# Mutating a minibinder against a Thioalkalivibrio SprT domain-containing protein

Target, the SprT domain-containing protein: MTDCPTLSMYSALQQAFDHFNERLFDNELPPCLITLRSSRRQRGYHHAERFISGDGTIIHELGVHPGYFTLNPLEVALSTLVHEMVHHWQECFGRPSRSNHHNREWVGKMEAIGLVPSDTGLPDGKQTGRRVTHYIQPAGPFARACSDLLATGFELPWFDRHAPTDPESVAQVQEALAEQGLAVASAPAPAETIPLPDNAEKPAVFAPPAPRPDPRVRMNCPTCDARVWARPETEVVCGSCMEPMSHASEDAG

Starting binder, 92 residues: SIYEMISKMKFPDIISKQRFLSALYRAYIELAFFFEDKKGKKISFEELEKEFDKVVEKSLEKLKKQGVKVDKATLKVILDSILKQVIALYEQ

Co-folded model of the target and the binder:
């Protein structure tokens, strides 16, 4: 389209918004400000009344997580945009709950447009609550609207090549190991390794993405038995004993 | 399992992987459309085979245009697994 990355990316997001607004919301959604924002814990969000113009007009924010688009099939990524559009619909025309709680009204609208709420992303998950995602009804209104958009040749022009690893999960593992008296080296930066989508994105055909195997192995100092978890190719030296640490061989395979 | 097959595949970059996953998901959706449109009707083996072959060729053509290298036999094995899951979904 244009050579300006900002304009091309936001034009693509706006095109998707307009398409789904027409197909799934009868063109009734008012404009909002779409933002690209990385979040450690969210795939997207809707923030009511976040922006004000110079003349005092107030509008809502619809935030999109660019790393999520990199990690997932395009239809799945676009479904998260629509998930936030249902929050936008509810803010404008419905009765949203306080905090980020997904209530039965929101569930009803999601299902009407062919996105099935689930806190696990699987058919047997809870549909209400604070941390609810969805899966795509394979021949529902969203799937058909999305297929029509993609048939026009729609593509996202830019992807975040360094989609973030979930640092809360890493921190929780490190804290648990520390409480057991095990030393944990800092995890390497995840910039060049991007995991498959988590299980919250499981379609009926795709089982949840398998958790990426932890590539780290346990290493021990032969003298003081200090323990750390590191990649097997990493050379680690015990700071107290100044001796190379060895790794367990049964986990190498 | 489809996830085991994909986890063993190597991609030259993250965009190639994303494009491959997107092609598989689109194939899944197209097969689901076929079964939904035939809901309550008998589907001959010939009809199913023709639709599956069409989906395979369409997916392969798209991936070639996007610069994603995958041989047809590998793609067909993965898409066959997807087809089996869609069949199971619509037999309930």
């Amino acid at each position: 389209m244009t050579d300006c990355p900002t304009l091309s990316m936001y034009s693509a997001l706006q095109q998707a918004f307009d398409h789904f607004n027409e197909r799934l919301f009868d063109n009734e959604l008012p404009p909002c400000l779409i933002t690209l924002r990385s979040s450690r814990r969210q795939r997207g969000y809707h923030h009511a009344e976040r922006f004000i113009s110079g003349d005092g007009t107030i509008i809502h924010e619809l935030g999109v997580h660019p790393g999520y688009f990199t990690l997932n099939p395009l239809e799945v990524a676009l479904s998260t945009l629509v998930h936030e559009m249902v929050h936008h619909w509810q803010e404008c025309f419905g009765r949203p709950s306080r905090s980020n709680h997904h209530n039965r009204e929101w569930v009803g609208k999601m299902e009407a447009i062919g996105l099935v709420p689930s806190d696990t992303g699987l058919p047997d998950g809870k549909q209400t609550g604070r941390r609810v995602t969805h899966y795509i009804q394979p021949a529902g209104p969203f799937a058909r609207a999305c297929s029509d958009l993609l048939a026009t040749g729609f593509e996202l022009p830019w992807f975040d090549r360094h989609a973030p690893t979930d640092p809360e999960s890493v921190a929780q593992v490190q804290e648990a190991l520390a409480e057991q008296g095990l030393a944990v080296a800092s995890a390497p930066a995840p910039a060049e390794t991007i995991p498959l989508p988590d299980n919250a994105e499981k379609p009926a055909v795709f089982a949840p993405p398998a958790p990426r195997p932890d590539p780290r192995v346990r290493m021990n100092c032969p003298t003081c038995d200090a323990r750390v978890w590191a990649r097997p190719e990493t050379e680690v030296v015990c700071g107290s004993c100044m001796e190379p640490m060895s790794h367990a061989s049964e986990d190498a395979g | 399992s489809i996830y085991e097959m994909i986890s063993k595949m190597k991609f030259p970059d993250i965009i190639s992987k994303q494009r491959f996953l997107s092609a598989l998901y689109r194939a899944y959706i197209e097969l689901a459309f076929f079964f939904e449109d035939k809901k309550g009707k008998k589907i001959s083996f010939e009809e199913l085979e023709k639709e599956f072959d069409k989906v395979v060729e369409k997916s392969l053509e798209k991936l070639k245009k996007q610069g994603v290298k995958v041989d047809k036999a590998t793609l067909k094995v993965i898409l066959d697994s997807i087809l089996k899951q869609v069949i199971a979904l619509y037999e309930q």

The binder's second helix lay across the site. Its early turns met target T70, N72 and F159, its middle crossed target P73 to V76 and I136, and its far end reached target P138, A139, A143, R144 and S147. All structures and binding effects described here came from computation rather than measurement.

## Helix 2 and its neighbors

The first mutant changed Y to L at position 28 and I to Y at position 29. Both original residues rested on target P138, and I29 also met target A143. Computed binding went down. L28 only grazed target G181 and V184, while Y29 lay against target E75, I136 and A143. The pose moved, and binder Q18 let go of target T70 and F159. Leaving P138 with neither side chain may have hurt, but the two mutations could not be judged separately.

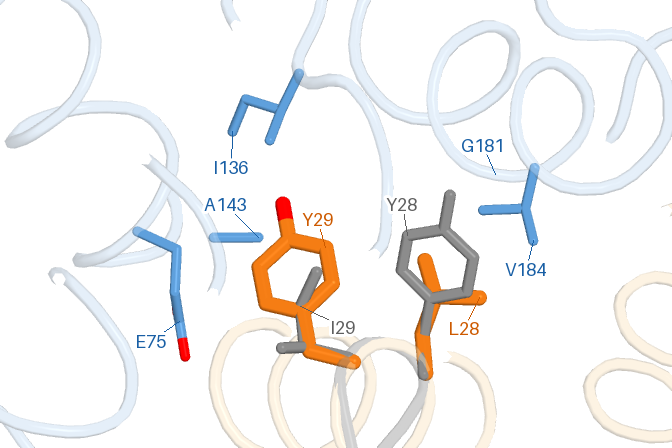
Y to L at 28 and I to Y at 29 near target E75, I136, A143, G181 and V184, with old side chains gray, new ones orange and target residues blue. Each close-up shows one of several predicted models, with close polar atoms joined by dashes; the description keeps to bonds found in a majority of the models.

Next came Q to A at position 85, a helix 4 residue with no lasting target contact. Computed binding stayed about level. The alanine made no steady contact either, so there was probably little to lose, and the starting design remained the running best.

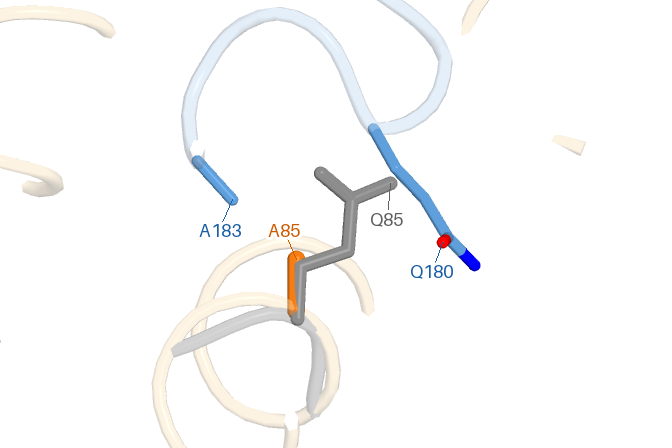
Q to A at 85, with target Q180 and A183.

Another mutant paired I to K at position 15 with R to Q at position 26. I15 had leaned on target F159, whereas R26 only brushed target E75, S147, L150 and A151. Computed binding fell sharply, and the complex could not be modelled with confidence, leaving no contacts to interpret. A charged lysine is plausibly a poor replacement for a hydrophobic group against a phenyl ring, though the glutamine may have contributed.

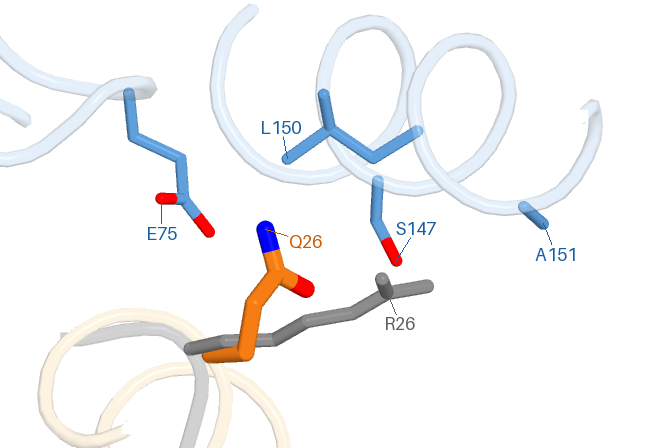
R to Q at 26, with target E75, S147, L150 and A151.

F to L at position 33 was tried with Q to M at position 66. F33 had covered target A139, A143, R144 and S147, and Q66, in helix 3, had skimmed target E155. The result was a large drop in computed binding. L33 reached only A139 and R144, while M66 remained at the fringe of E155. The smaller leucine probably left that stretch of target helix poorly covered, although neither mutation was tested alone.

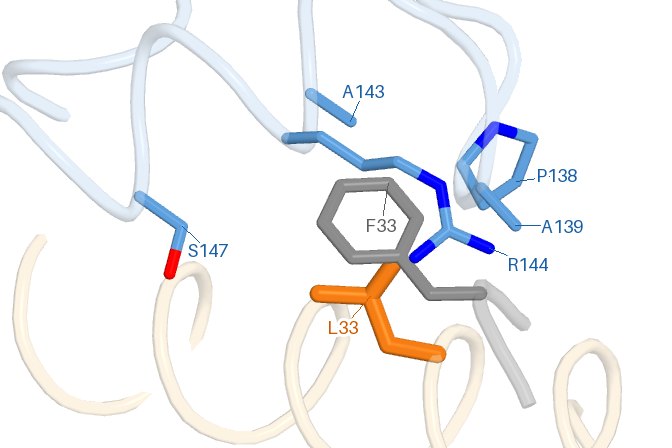
F to L at 33, with target P138, A139, A143, R144 and S147.

D to E at position 37 lengthened a side chain that formed a salt bridge with target R144. Computed binding hardly moved, and the mutation was not kept. E37 held no steady contact, which suggested that this particular bridge was dispensable, at least with a negative charge still in place.

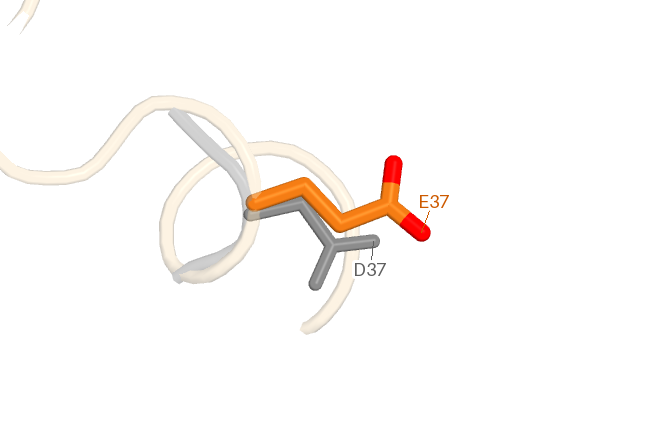
D to E at 37, with no target residue close enough to draw.

## The middle of helix 2, across target E75

R to L at position 26, on its own, replaced the arginine that loosely bordered target E75, S147, L150 and A151. Computed binding went up, and this mutant became the running best. L26 settled against S147 and had a backbone hydrogen bond to E75. In the shifted pose, binder R19 formed a salt bridge with target E155, and binder Q66 hydrogen-bonded to that same glutamate. A compact hydrophobic side chain probably fitted here better than a long charged one, letting the binder reseat.

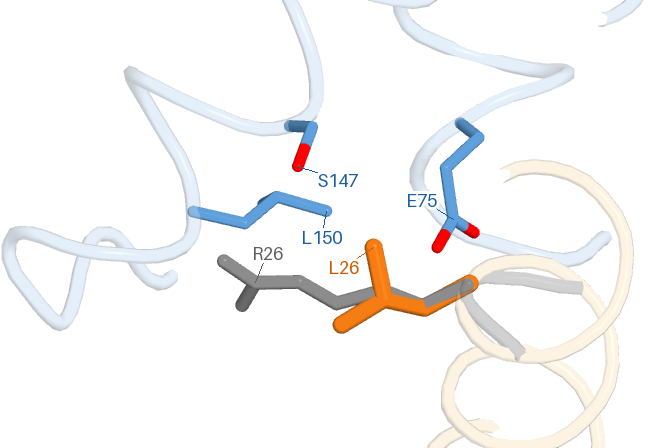
R to L at 26, with target E75, S147 and L150.

With L26 in place, the next mutation was Y to M at position 25. The tyrosine spanned target P73, E75, V76, I136 and L182. Computed binding declined. Methionine retained only P73 and E75, and small gains elsewhere, including binder L89 against target P138, did not compensate. A narrow, flexible chain apparently could not cover the surface that a flat ring had.

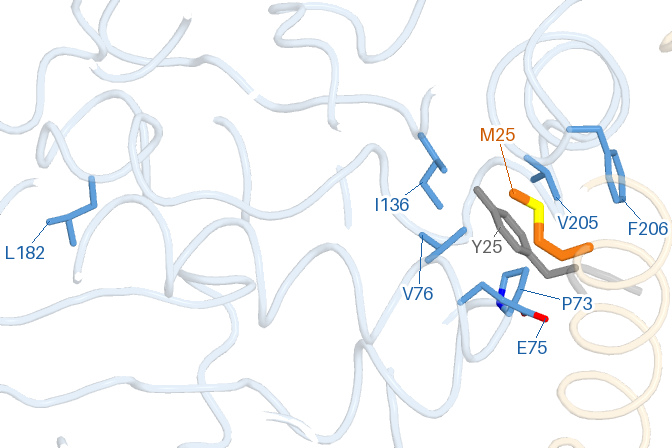
Y to M at 25, with target P73, E75, V76, I136 and L182.

L to I at position 24 was then combined with L to A at position 26. L24 had only glancing contact with target L182, while L26 had its S147 contact and backbone bond to target E75. Down went computed binding. I24 touched nothing steadily, and A26 kept the bond but lost S147. Binder Q18 also lost a hydrogen bond to the backbone of target F69. Alanine was probably too short to do leucine's job, though the mutation at 24 could share the blame.

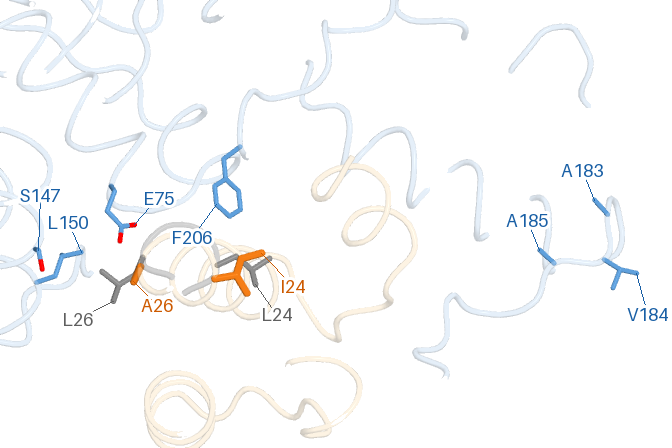
L to I at 24 and L to A at 26, with target E75, S147, L150, V184 and F206.

The following mutant carried S to T at position 22 and I to F at position 29. S22 hydrogen-bonded to the backbone of target L74, and I29, in the running best, rested only on target A143. Computed binding rose, so both mutations joined L26 in a new running best. T22 preserved the hydrogen bond and added packing against L74, as its extra methyl group would allow. F29 spread across target E75, I136, P138, A143 and C146, and binder I2, L24 and Y25 picked up target F206. The ring seemed to fill a largely hydrophobic patch, but the credit belonged to the pair.

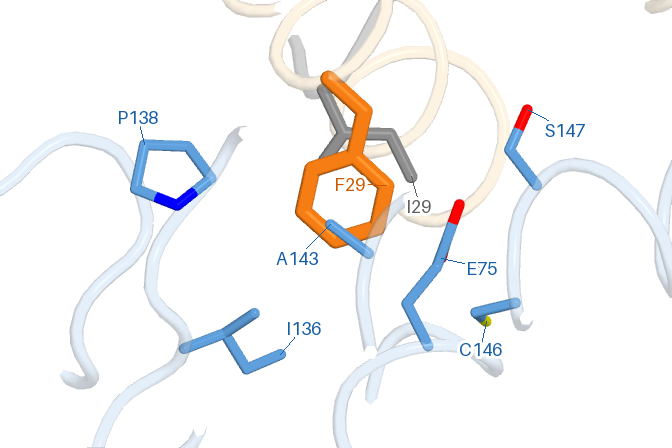
I to F at 29, with target E75, I136, P138, A143, C146 and S147.

## The start of helix 2 and helix 1

I to V at position 14 trimmed a side chain lying against target T70. Computed binding was essentially unchanged, so I14 stayed. Valine still reached T70, which suggested that the extra carbon mattered little. Binder L24, Y25 and Y28 all came away from target F206 without an evident cost.

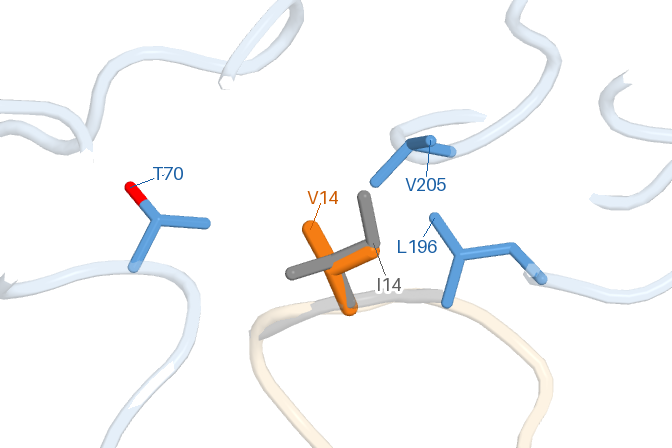
I to V at 14, with target T70, L196 and V205.

Y to M at position 3 and K to Y at position 17 together replaced two residues that lacked stable target contacts. There was no clear change in computed binding. M3 met target S186, Y17 met target P188 and F206, and binder I14 also gained F206. Meanwhile binder I2, L24 and Y25 lost it, so the mutant may simply have traded one set of peripheral contacts for another.

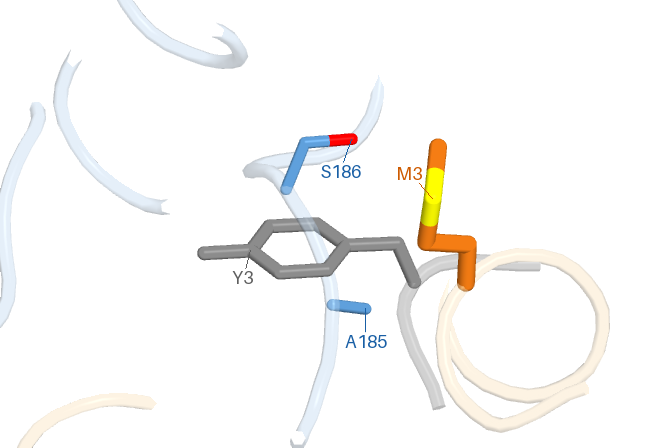
Y to M at 3, with target A185 and S186.

Y to M at position 3 was also tried alone, again removing a tyrosine with no steady partner. Computed binding held about even. This time M3 merely grazed target Q174, suggesting that it had no fixed place on the target. Neither M3 mutant was carried forward.

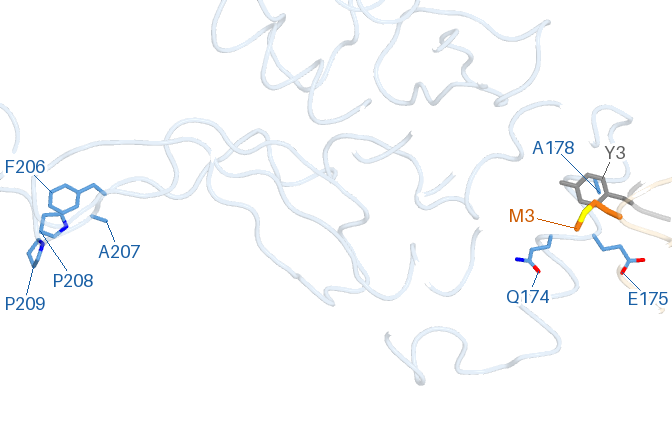
Y to M at 3, with target Q174, E175, A178 and F206.

## The aromatic positions facing target I136

F to W at position 29 enlarged the ring that sat among target E75, I136, P138, A143 and C146. This lowered computed binding. Tryptophan reached target F142 but gave up P138, and binder A32 lost P138 too, while binder I2 left target F206. The larger ring probably nudged the helix off the proline. The earlier Y29 mutant had also lacked that contact at position 29, although it carried a second mutation.

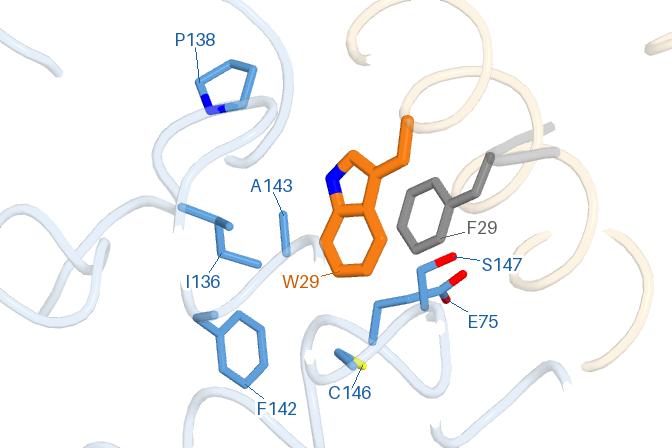
F to W at 29, with target E75, I136, P138, F142, A143 and C146.

Y to F at position 25 came with Q to I at position 85. In the running best, Y25 touched target P73, E75, V76, I136 and F206, and Q85 touched target P203. Computed binding came out much the same, and neither mutation was kept. F25 held P73, E75 and V76 but exchanged its other partners for target Q180 and L182, while I85 met target L182 and V184. Set beside the methionine result, this suggested that the ring at 25 mattered more than its hydroxyl.

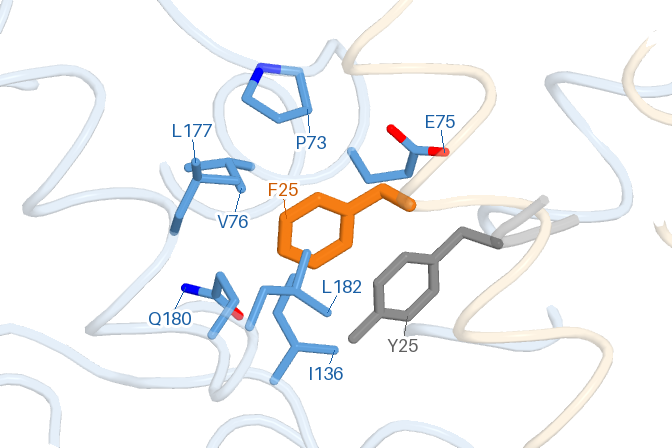
Y to F at 25, with target P73, E75, V76, I136, Q180 and L182.

## The far end of helix 2 and the loop before it

D to T at position 37 replaced the aspartate paired with target R144. Computed binding went down. T37 had no stable contact, and binder I2 and L24 lost target F206. The missing salt bridge was an incomplete explanation, because glutamate had lost it harmlessly in the starting design. Threonine also removed the negative charge near R144 and tends to suit helices less well, and either could have mattered.

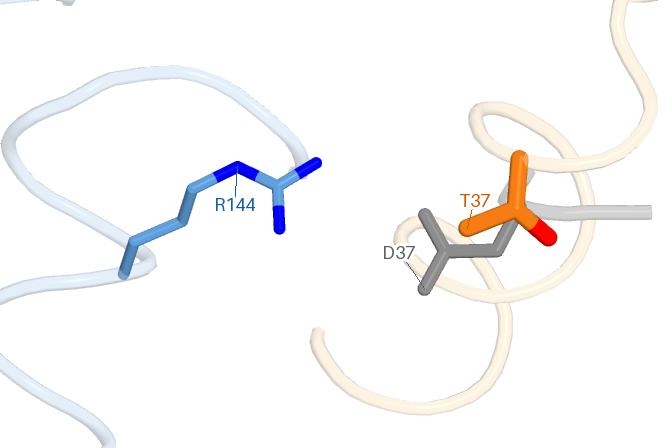
D to T at 37, with target R144.

E to R at position 36 reversed the charge of a residue resting on target A139. Computed binding weakened. R36 kept that contact and even added a hydrogen bond to the A139 backbone, while binder Y25 and Y28 lost target F206. The local contacts did not explain the decline, but a positive charge near target R144 may have been unfavorable.

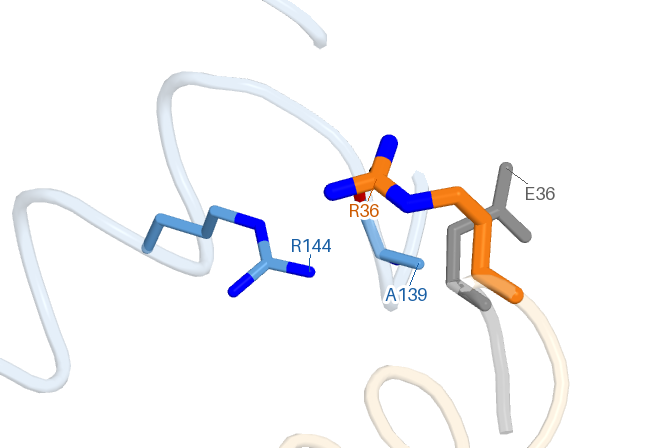
E to R at 36, with target A139 and R144.

M to I at position 9 altered a loop residue with no persistent target contact. Computed binding remained roughly where it was. Isoleucine found no steady partner either, as might be expected away from the interface, and the mutation was not adopted.

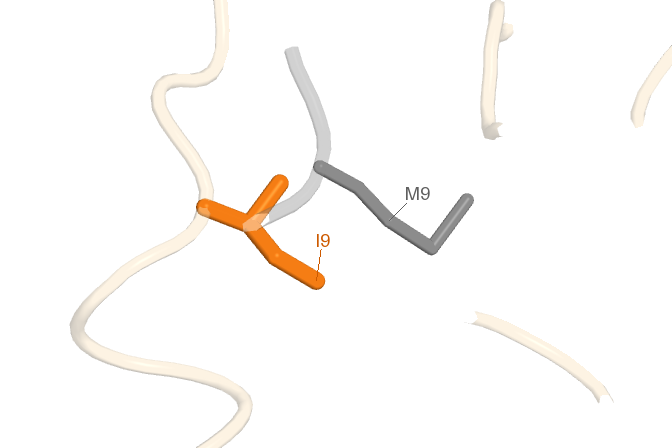
M to I at 9, with no target residue close enough to draw.

## What this target wants from a binder

The best design overall carried S to T at position 22, R to L at position 26 and I to F at position 29. Its computed binding was above that of the start, and its interface was modelled with confidence.

Final binder: SIYEMISKMKFPDIISKQRFLTALYLAYFELAFFFEDKKGKKISFEELEKEFDKVVEKSLEKLKKQGVKVDKATLKVILDSILKQVIALYEQ

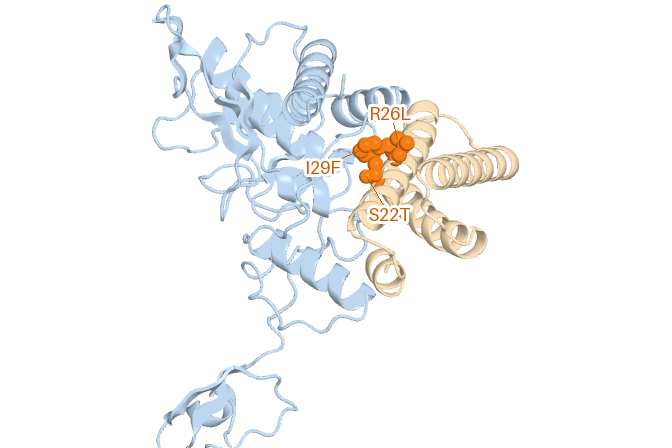
The whole final complex, with the target pale blue, the binder pale orange and side chains that differ from the start as orange spheres.

The predictions favored a largely hydrophobic face on binder helix 2. That meant an aromatic ring at 25 over target P73 to V76, leucine at 26 against target S147, and phenylalanine at 29 between target I136, P138, A143 and C146. Paired mutations also supported keeping phenylalanine at 33 along target A139 to S147 and a hydrophobic residue at 15 against target F159.

Around that core, the predictions favored threonine at 22, judged only together with F29, and acidic residues at 36 and 37 near target R144. Binder Q18 bonded to the backbone of target N72, and binder R19 and Q66 engaged target E155, although none was tested alone.

The choices to avoid, by computed binding, were methionine at 25, tryptophan at 29, arginine at 36 and threonine at 37. Lysine at 15, alanine or glutamine at 26, tyrosine at 29 and leucine at 28 or 33 were suspect, having appeared only in double mutants that fared worse. Positions 3, 9, 14, 17 and 85 tolerated the mutations tried, and contacts with target F206 came and went too freely to look worth designing around.